Biochemist: The target is enoyl-CoA hydratase from Malassezia: MSTETSVYKAREGDIPLLRSEFHVEKRIWVLTLMGQQTPDNRLTHSFIQEGMIPALRDIRAQWNAWVEQDEAEMGAALVTTAELSSKIFSNGLDLFNAIADPHFFNDYLNAMFTELLTFPIPTIAAVTGHAFAGGCTLALAHDYRVMNSKRGYICMNEIEFGAHIPQGMLGAIKSVVKTSQTMRKLVLEGHRFTGEEALKDGLVDATADSAEATLRVAMDMADKLRSRCAKNGWQVNKELIHRESLAMQFEPPRVSAKI

The starting nanobody, numbered sequentially along its chain, is: QVQLQESGGGLVQAGGSLRLSCTYSGQTASINSMGWFRQAPGKERETVATIAMPGDYTQYADAVKGRFTISRDNAKDTVYLEMNSLKPEDTAVYYCASDTLSEDYFTVINWGQGTQVTVSS

Co-folded model of the target and the binder:
């Protein structure tokens, strides 16, 4: 089985941000948060603008090319993960630099959520470790989540330092969380969900017993789901069910995230 | 644990200059970024300037761009805020803060005690 690998790097310092591995036979992309710019996989300006958004757009362009050439019948899928050795999937925003830049939320963060919420192929987050704040919402913006049951939490911990949840992040949360009980636990109580709790409350779709197994289950899920986008209907139906979440990316409230 | 101590505040006439210092100590390898924030009487605390510890990437609030400069000296474990062309509306308590990673991998915001800057007209 062949795999084509590329690395998205920050222009400043040539720092690796995101590794893309394309599994040619199955048409599954694996994007890996590499932990090299920030050990805890912060969603920095460069990570978003020079890593994640370019990677998503390259994948979308390839899918659109297959659709245009009538070569989409086998489908495709995307898996997002962190390095398997890392205890952390993502620890969220590069907070001080995000709140200092008036363009960060509307122009960069919300654009990334929009790419995921409108993505034309199935997306699965392999949550191999902690997914906190912006890292939690990155995972929730994927179509599916598989979570490591032996390590890590899914958590929105902004309440613990008095921060507002930005509207785009709240939109990602609302794409998954449909009950008031889970919404209060996640947002107001800052509950640290284990994989078992997250599965019970519908935050994740499956669990596995290690980082490696979490990725393997996500890859198996991707393989089972990839044909569902073959007729190019995944995006349009996903946009219909996520109408509110998408609107929240484009009409942010005037109140910015604060600490 | 990270501890922060500010210094350099005081009274200055409009158009003058001050340099604030923030010395950081403790588990400094866990610091992701540092920032200067300010709070004027009766107002909410607002961002002034920030610096990412990897790569020294900086950001500034619009109100201070071109007048204030954030920088650091790793040999002294100190972050500076160089304030030029000061205006009465810059009057506030200035706080240093750090965005740090706890042993449990949570983001922790550490604050200094603040230093008063007063700009007279």

Structural biologist: All structures and outcomes here are computed, not measured, and real binding may differ.

Biochemist: The first trial swaps binder M34W in CDR1 and S98V in CDR3. Both old residues graze target F96. Would this hurt binding?

Structural biologist: No real effect is predicted. Both replacements still only graze F96, so their bulk apparently adds little. We keep the starting design.

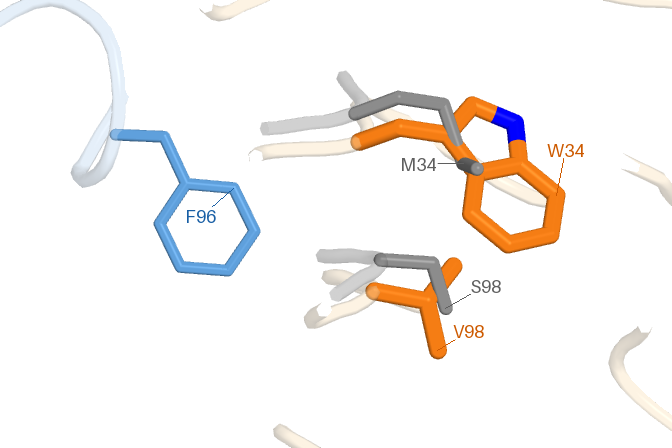
M34W and S98V beside target F96, with old side chains gray, new ones orange and target residues blue. Throughout, dashed lines are the polar contacts of just the one model drawn; the discussion ignores those that don't recur across predictions.

Biochemist: In CDR3, binder F106 rests against target F132 and R192, and I109 against F96 and F161. Do F106Y and I109E make a weaker binder?

Structural biologist: Yes, far weaker in the prediction, with no reliable bound arrangement. Adding a hydroxyl and a charge among aromatic rings may be costly, but either swap could be responsible.

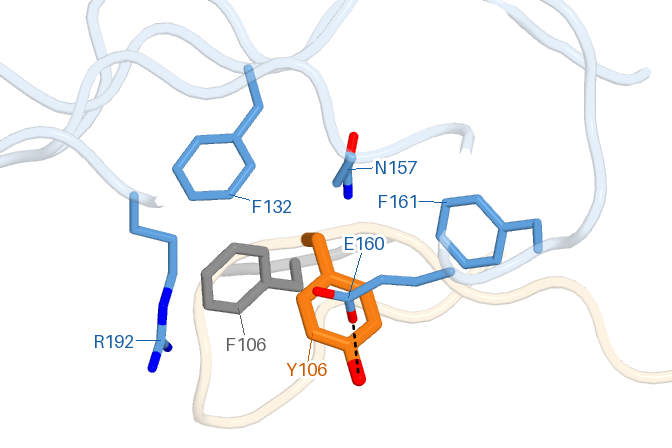
F106Y with target F132, F161 and R192.

Biochemist: Binder M34 brushes target F96, and I51 in CDR2 brushes N97. How do M34Y and I51V alter recognition?

Structural biologist: Predicted recognition is about unchanged. Y34 remains at the fringe of F96, and V51 makes no lasting contact. Both positions seem peripheral, and neither swap is kept.

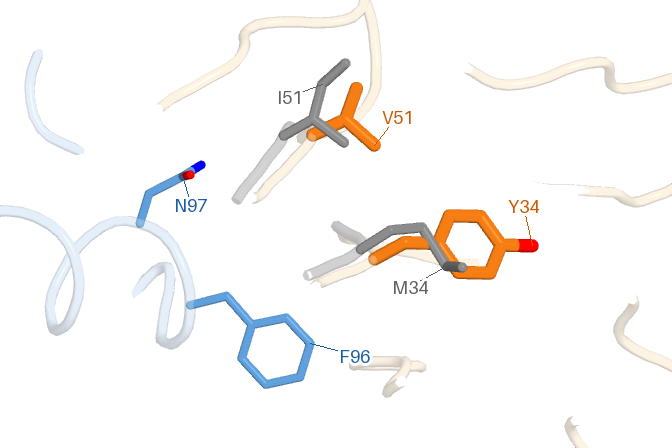
M34Y and I51V near target F96 and N97.

Biochemist: Binder T50 in CDR2 lies against target F96 and hydrogen-bonds to N97. How would T50Q change the interaction, together with F106L at the F132 and R192 contact?

Structural biologist: It is expected to weaken greatly, and no dependable pose emerges. Glutamine may be too long for threonine's place, or leucine a poor substitute for a flat ring.

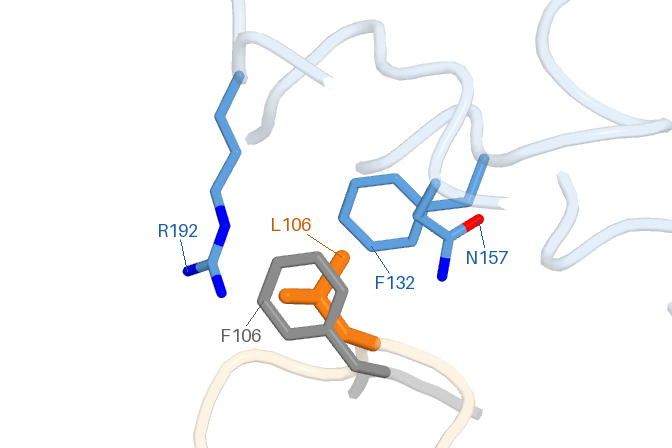
F106L with target F132, N157 and R192.

Biochemist: Binder Y57 in CDR2 leans on target H45. Y105 in CDR3 covers K87, I88 and H130, its backbone bonding to N91. Tell me plainly whether Y57E with Y105I helps or harms.

Structural biologist: Neither, as modelled, so the starting design stays. E57 only skims target H45, S46 and N97. I105 keeps H130 and the backbone bond, which may matter more than the ring.

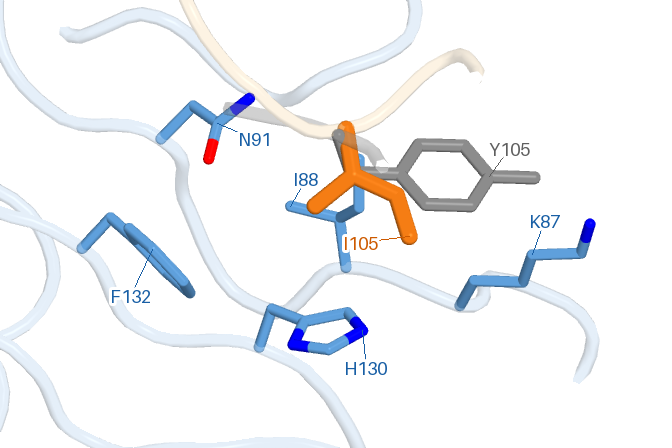
Y105I with target K87, I88, N91 and H130.

Biochemist: In CDR2, binder A52 just reaches target N97, while Q59 sits against N97 and D101. Rate A52E with Q59S: helps, hurts or neutral?

Structural biologist: It hurts predicted binding badly. E52 hydrogen-bonds to N97 but presses against target D94, where like charges probably repel. The shorter S59 also gives up close packing, so both may contribute.

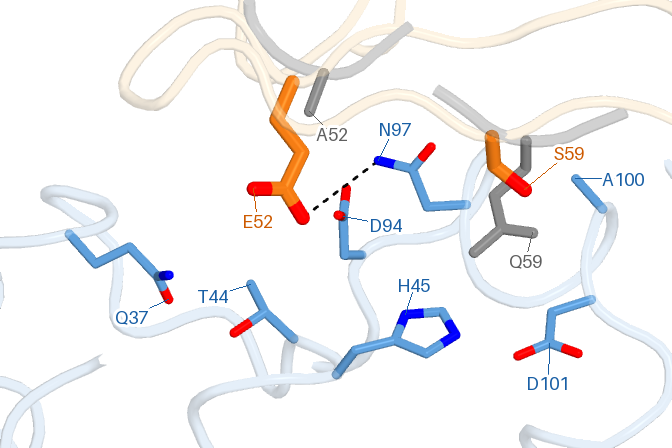
A52E and Q59S with target D94, N97, A100 and D101.

Biochemist: Binder N32 in CDR1 touches target R42 and hydrogen-bonds to D94. Would N32Y hurt, alongside Y105D at the K87, I88 and H130 patch?

Structural biologist: No, the prediction hardly moves, and neither is kept. Y32 retains its bond and adds packing on target T38 and D94. D105 trades packing for a salt bridge to K87, still bonding to N91 through its backbone. Gains and losses may cancel.

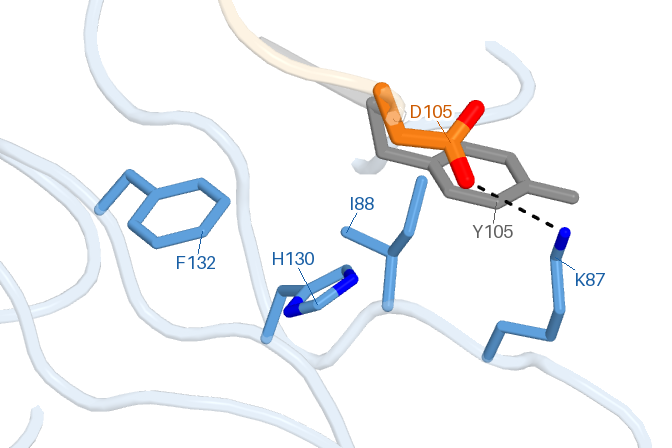
Y105D with target K87, I88 and H130.

Biochemist: In CDR3, binder L101 contacts target D40, and D104 grazes H130. Do L101Y and D104E weaken binding?

Structural biologist: No, predicted binding is stronger, and this becomes the best design so far. Y101 stays on D40, now joined by binder Y105, while E104 lightly touches target H130, F132 and R192. Binder I109 loses F161. Tyrosine may suit the polar D40 surface better than leucine, but the contacts don't clearly explain the gain.

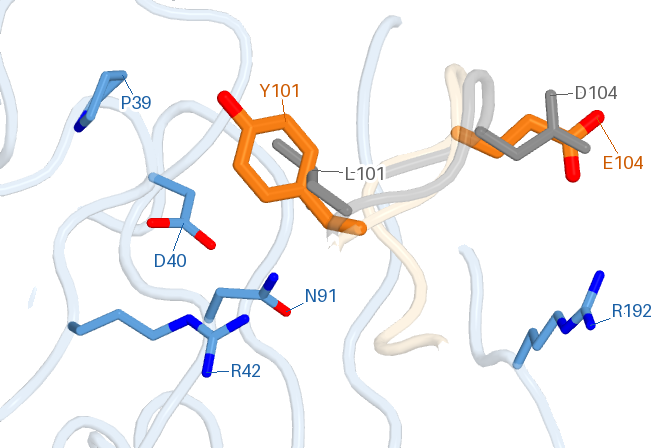
L101Y and D104E with target P39, D40, R42 and R192.

Biochemist: On that design, binder S33 in CDR1 skims target D94, F96 and N97, and I51 skims N97. How do S33Y and I51H alter recognition?

Structural biologist: Predicted recognition worsens sharply. Y33 bonds to D94 and packs against it and F96, but binder N32 loses its hold on R42 and D94. H51 makes no stable contact. The tyrosine may displace its neighbour, or histidine may disturb the nanobody's core.

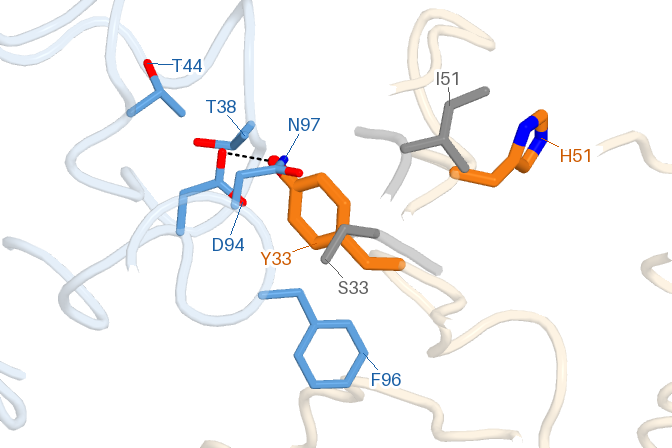
S33Y and I51H near target D94, F96 and N97.

Biochemist: Binder N32 holds target R42 and D94, and Y101 rests on D40. How would N32Y with Y101I change the interaction?

Structural biologist: It is predicted to weaken it. Y32 adds target T38 again, and I101 still meets D40. Since N32Y was tolerated in another pairing, I suspect the lost tyrosine at 101, though this trial doesn't isolate it.

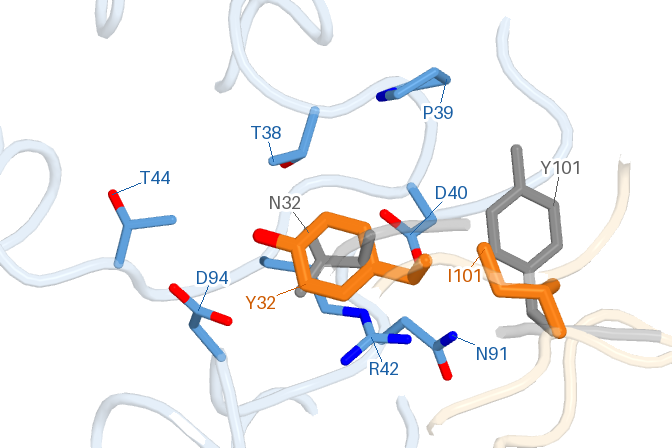
N32Y and Y101I with target T38, D40, R42 and D94.

Biochemist: Binder P54 in CDR2 contacts target Q37, and T107 in CDR3 now only brushes R42, N91 and N157. Do P54M and T107R help or harm?

Structural biologist: They help in the prediction, and both join the best design so far. M54 adds hydrophobic contact with target I15. R107 packs against R42, N91 and F161 and hydrogen-bonds to the backbones of N91 and L93, while binder Y57 gains a bond to H45. Together these apparently outweigh placing arginine beside the positive R42.

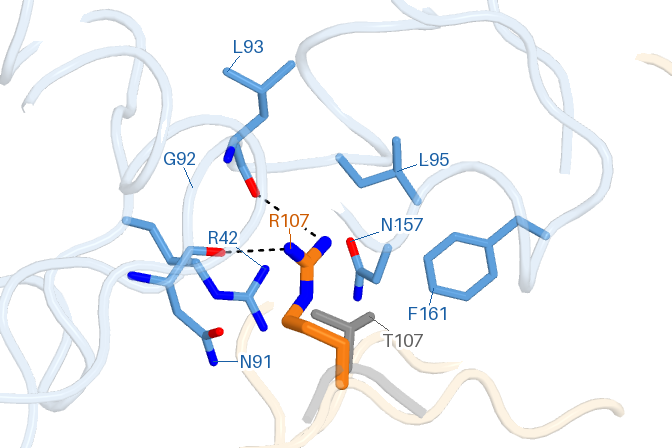
T107R with target R42, N91, L93 and F161.

Biochemist: Rate binder A52T with F106G. The alanine grazes target N97, and the phenylalanine lies against F132 and R192.

Structural biologist: Predicted binding suffers heavily. T52 still just grazes N97, while G106 only skims target N91, H130 and F132. Binder M54 also loses I15 and Q37. The missing ring is the likeliest cause.

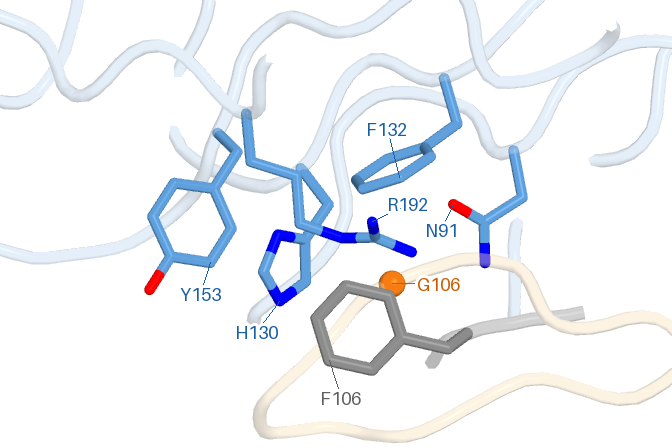
F106G with target H130, F132 and R192.

Biochemist: Binder E103 in CDR3 has no consistent contact. Would E103D hurt, paired with F106G at the same target F132 and R192 site?

Structural biologist: Yes, it's predicted to hurt greatly. D103 gains a salt bridge to target K87 and a backbone bond to H130, but G106 scarcely reaches F132. The new polar contacts apparently cannot replace the ring.

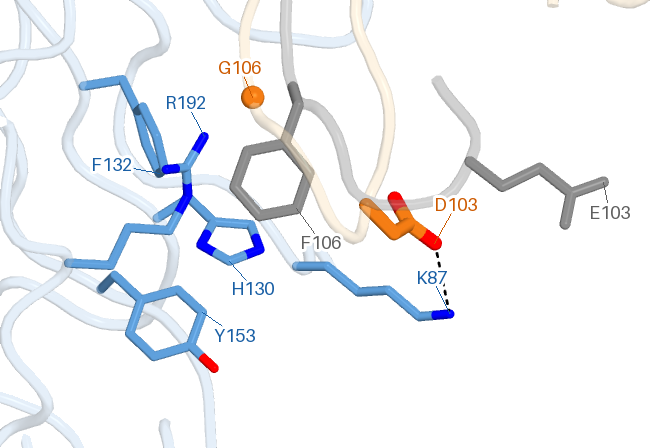
E103D and F106G with target K87, H130, F132 and R192.

Biochemist: Binder Y57 now bonds to target H45 and packs against it and N97. Y105 covers D40, K87, I88 and H130. Do Y57R and Y105S make a weaker binder?

Structural biologist: Yes, weaker as computed. R57 keeps H45 but loses N97, and S105 retains only I88 and its backbone bond to N91. Lost packing may explain it, although both tyrosines proved replaceable in the starting design.

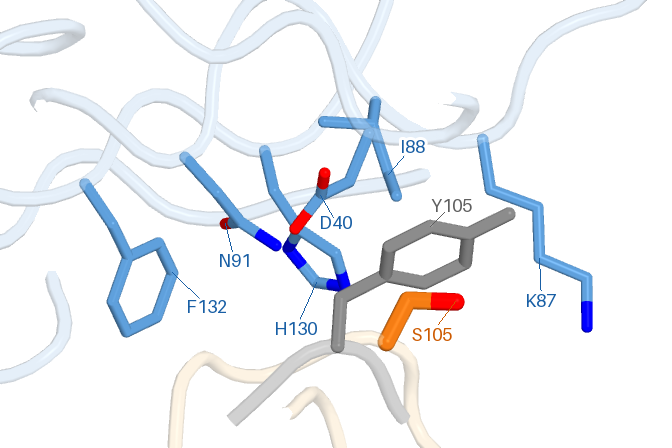
Y105S with target D40, K87, I88, N91 and H130.

Biochemist: Which design is best overall?

Structural biologist: The one carrying P54M, L101Y, D104E and T107R, predicted to bind far better than the start, with a confidently modelled interface: QVQLQESGGGLVQAGGSLRLSCTYSGQTASINSMGWFRQAPGKERETVATIAMMGDYTQYADAVKGRFTISRDNAKDTVYLEMNSLKPEDTAVYYCASDTYSEEYFRVINWGQGTQVTVSS

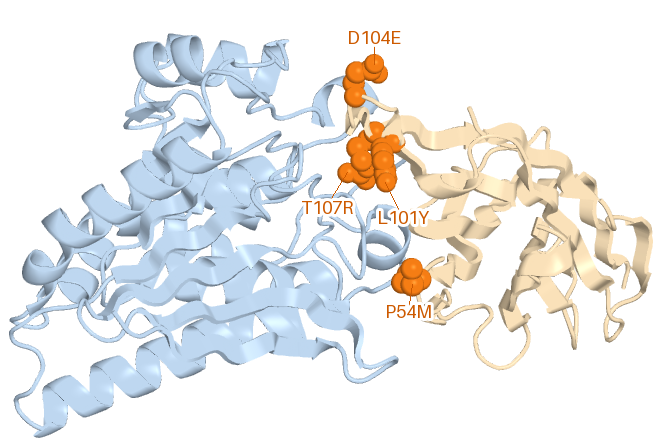
The final complex, with the target pale blue, the binder pale orange and changed side chains as orange spheres.

Biochemist: So what does this target want from a binder?

Structural biologist: The predictions favor surrounding target F96 with binder F37, T50, A97, D99 and I109, anchored by polar links from binder N32 to target D94, T50 to N97, D99 to R42 and E44 to K258. They favor phenylalanine at binder 106, against target F132 and R192: every trial replacing it fares far worse, though always with a second swap.

The gains come in pairs: tyrosine at binder 101 with glutamate at 104, and methionine at 54, reaching target I15, with arginine at 107, bonding to the target's backbone. Binder 105 is more tolerant, keeping its backbone bond to target N91 in every variant.

The predictions argue against acid at binder 52 beside target D94, charge at 109 among the target's aromatic rings, bulk at 33 or 50, and shortening Q59, though none of these is tested alone.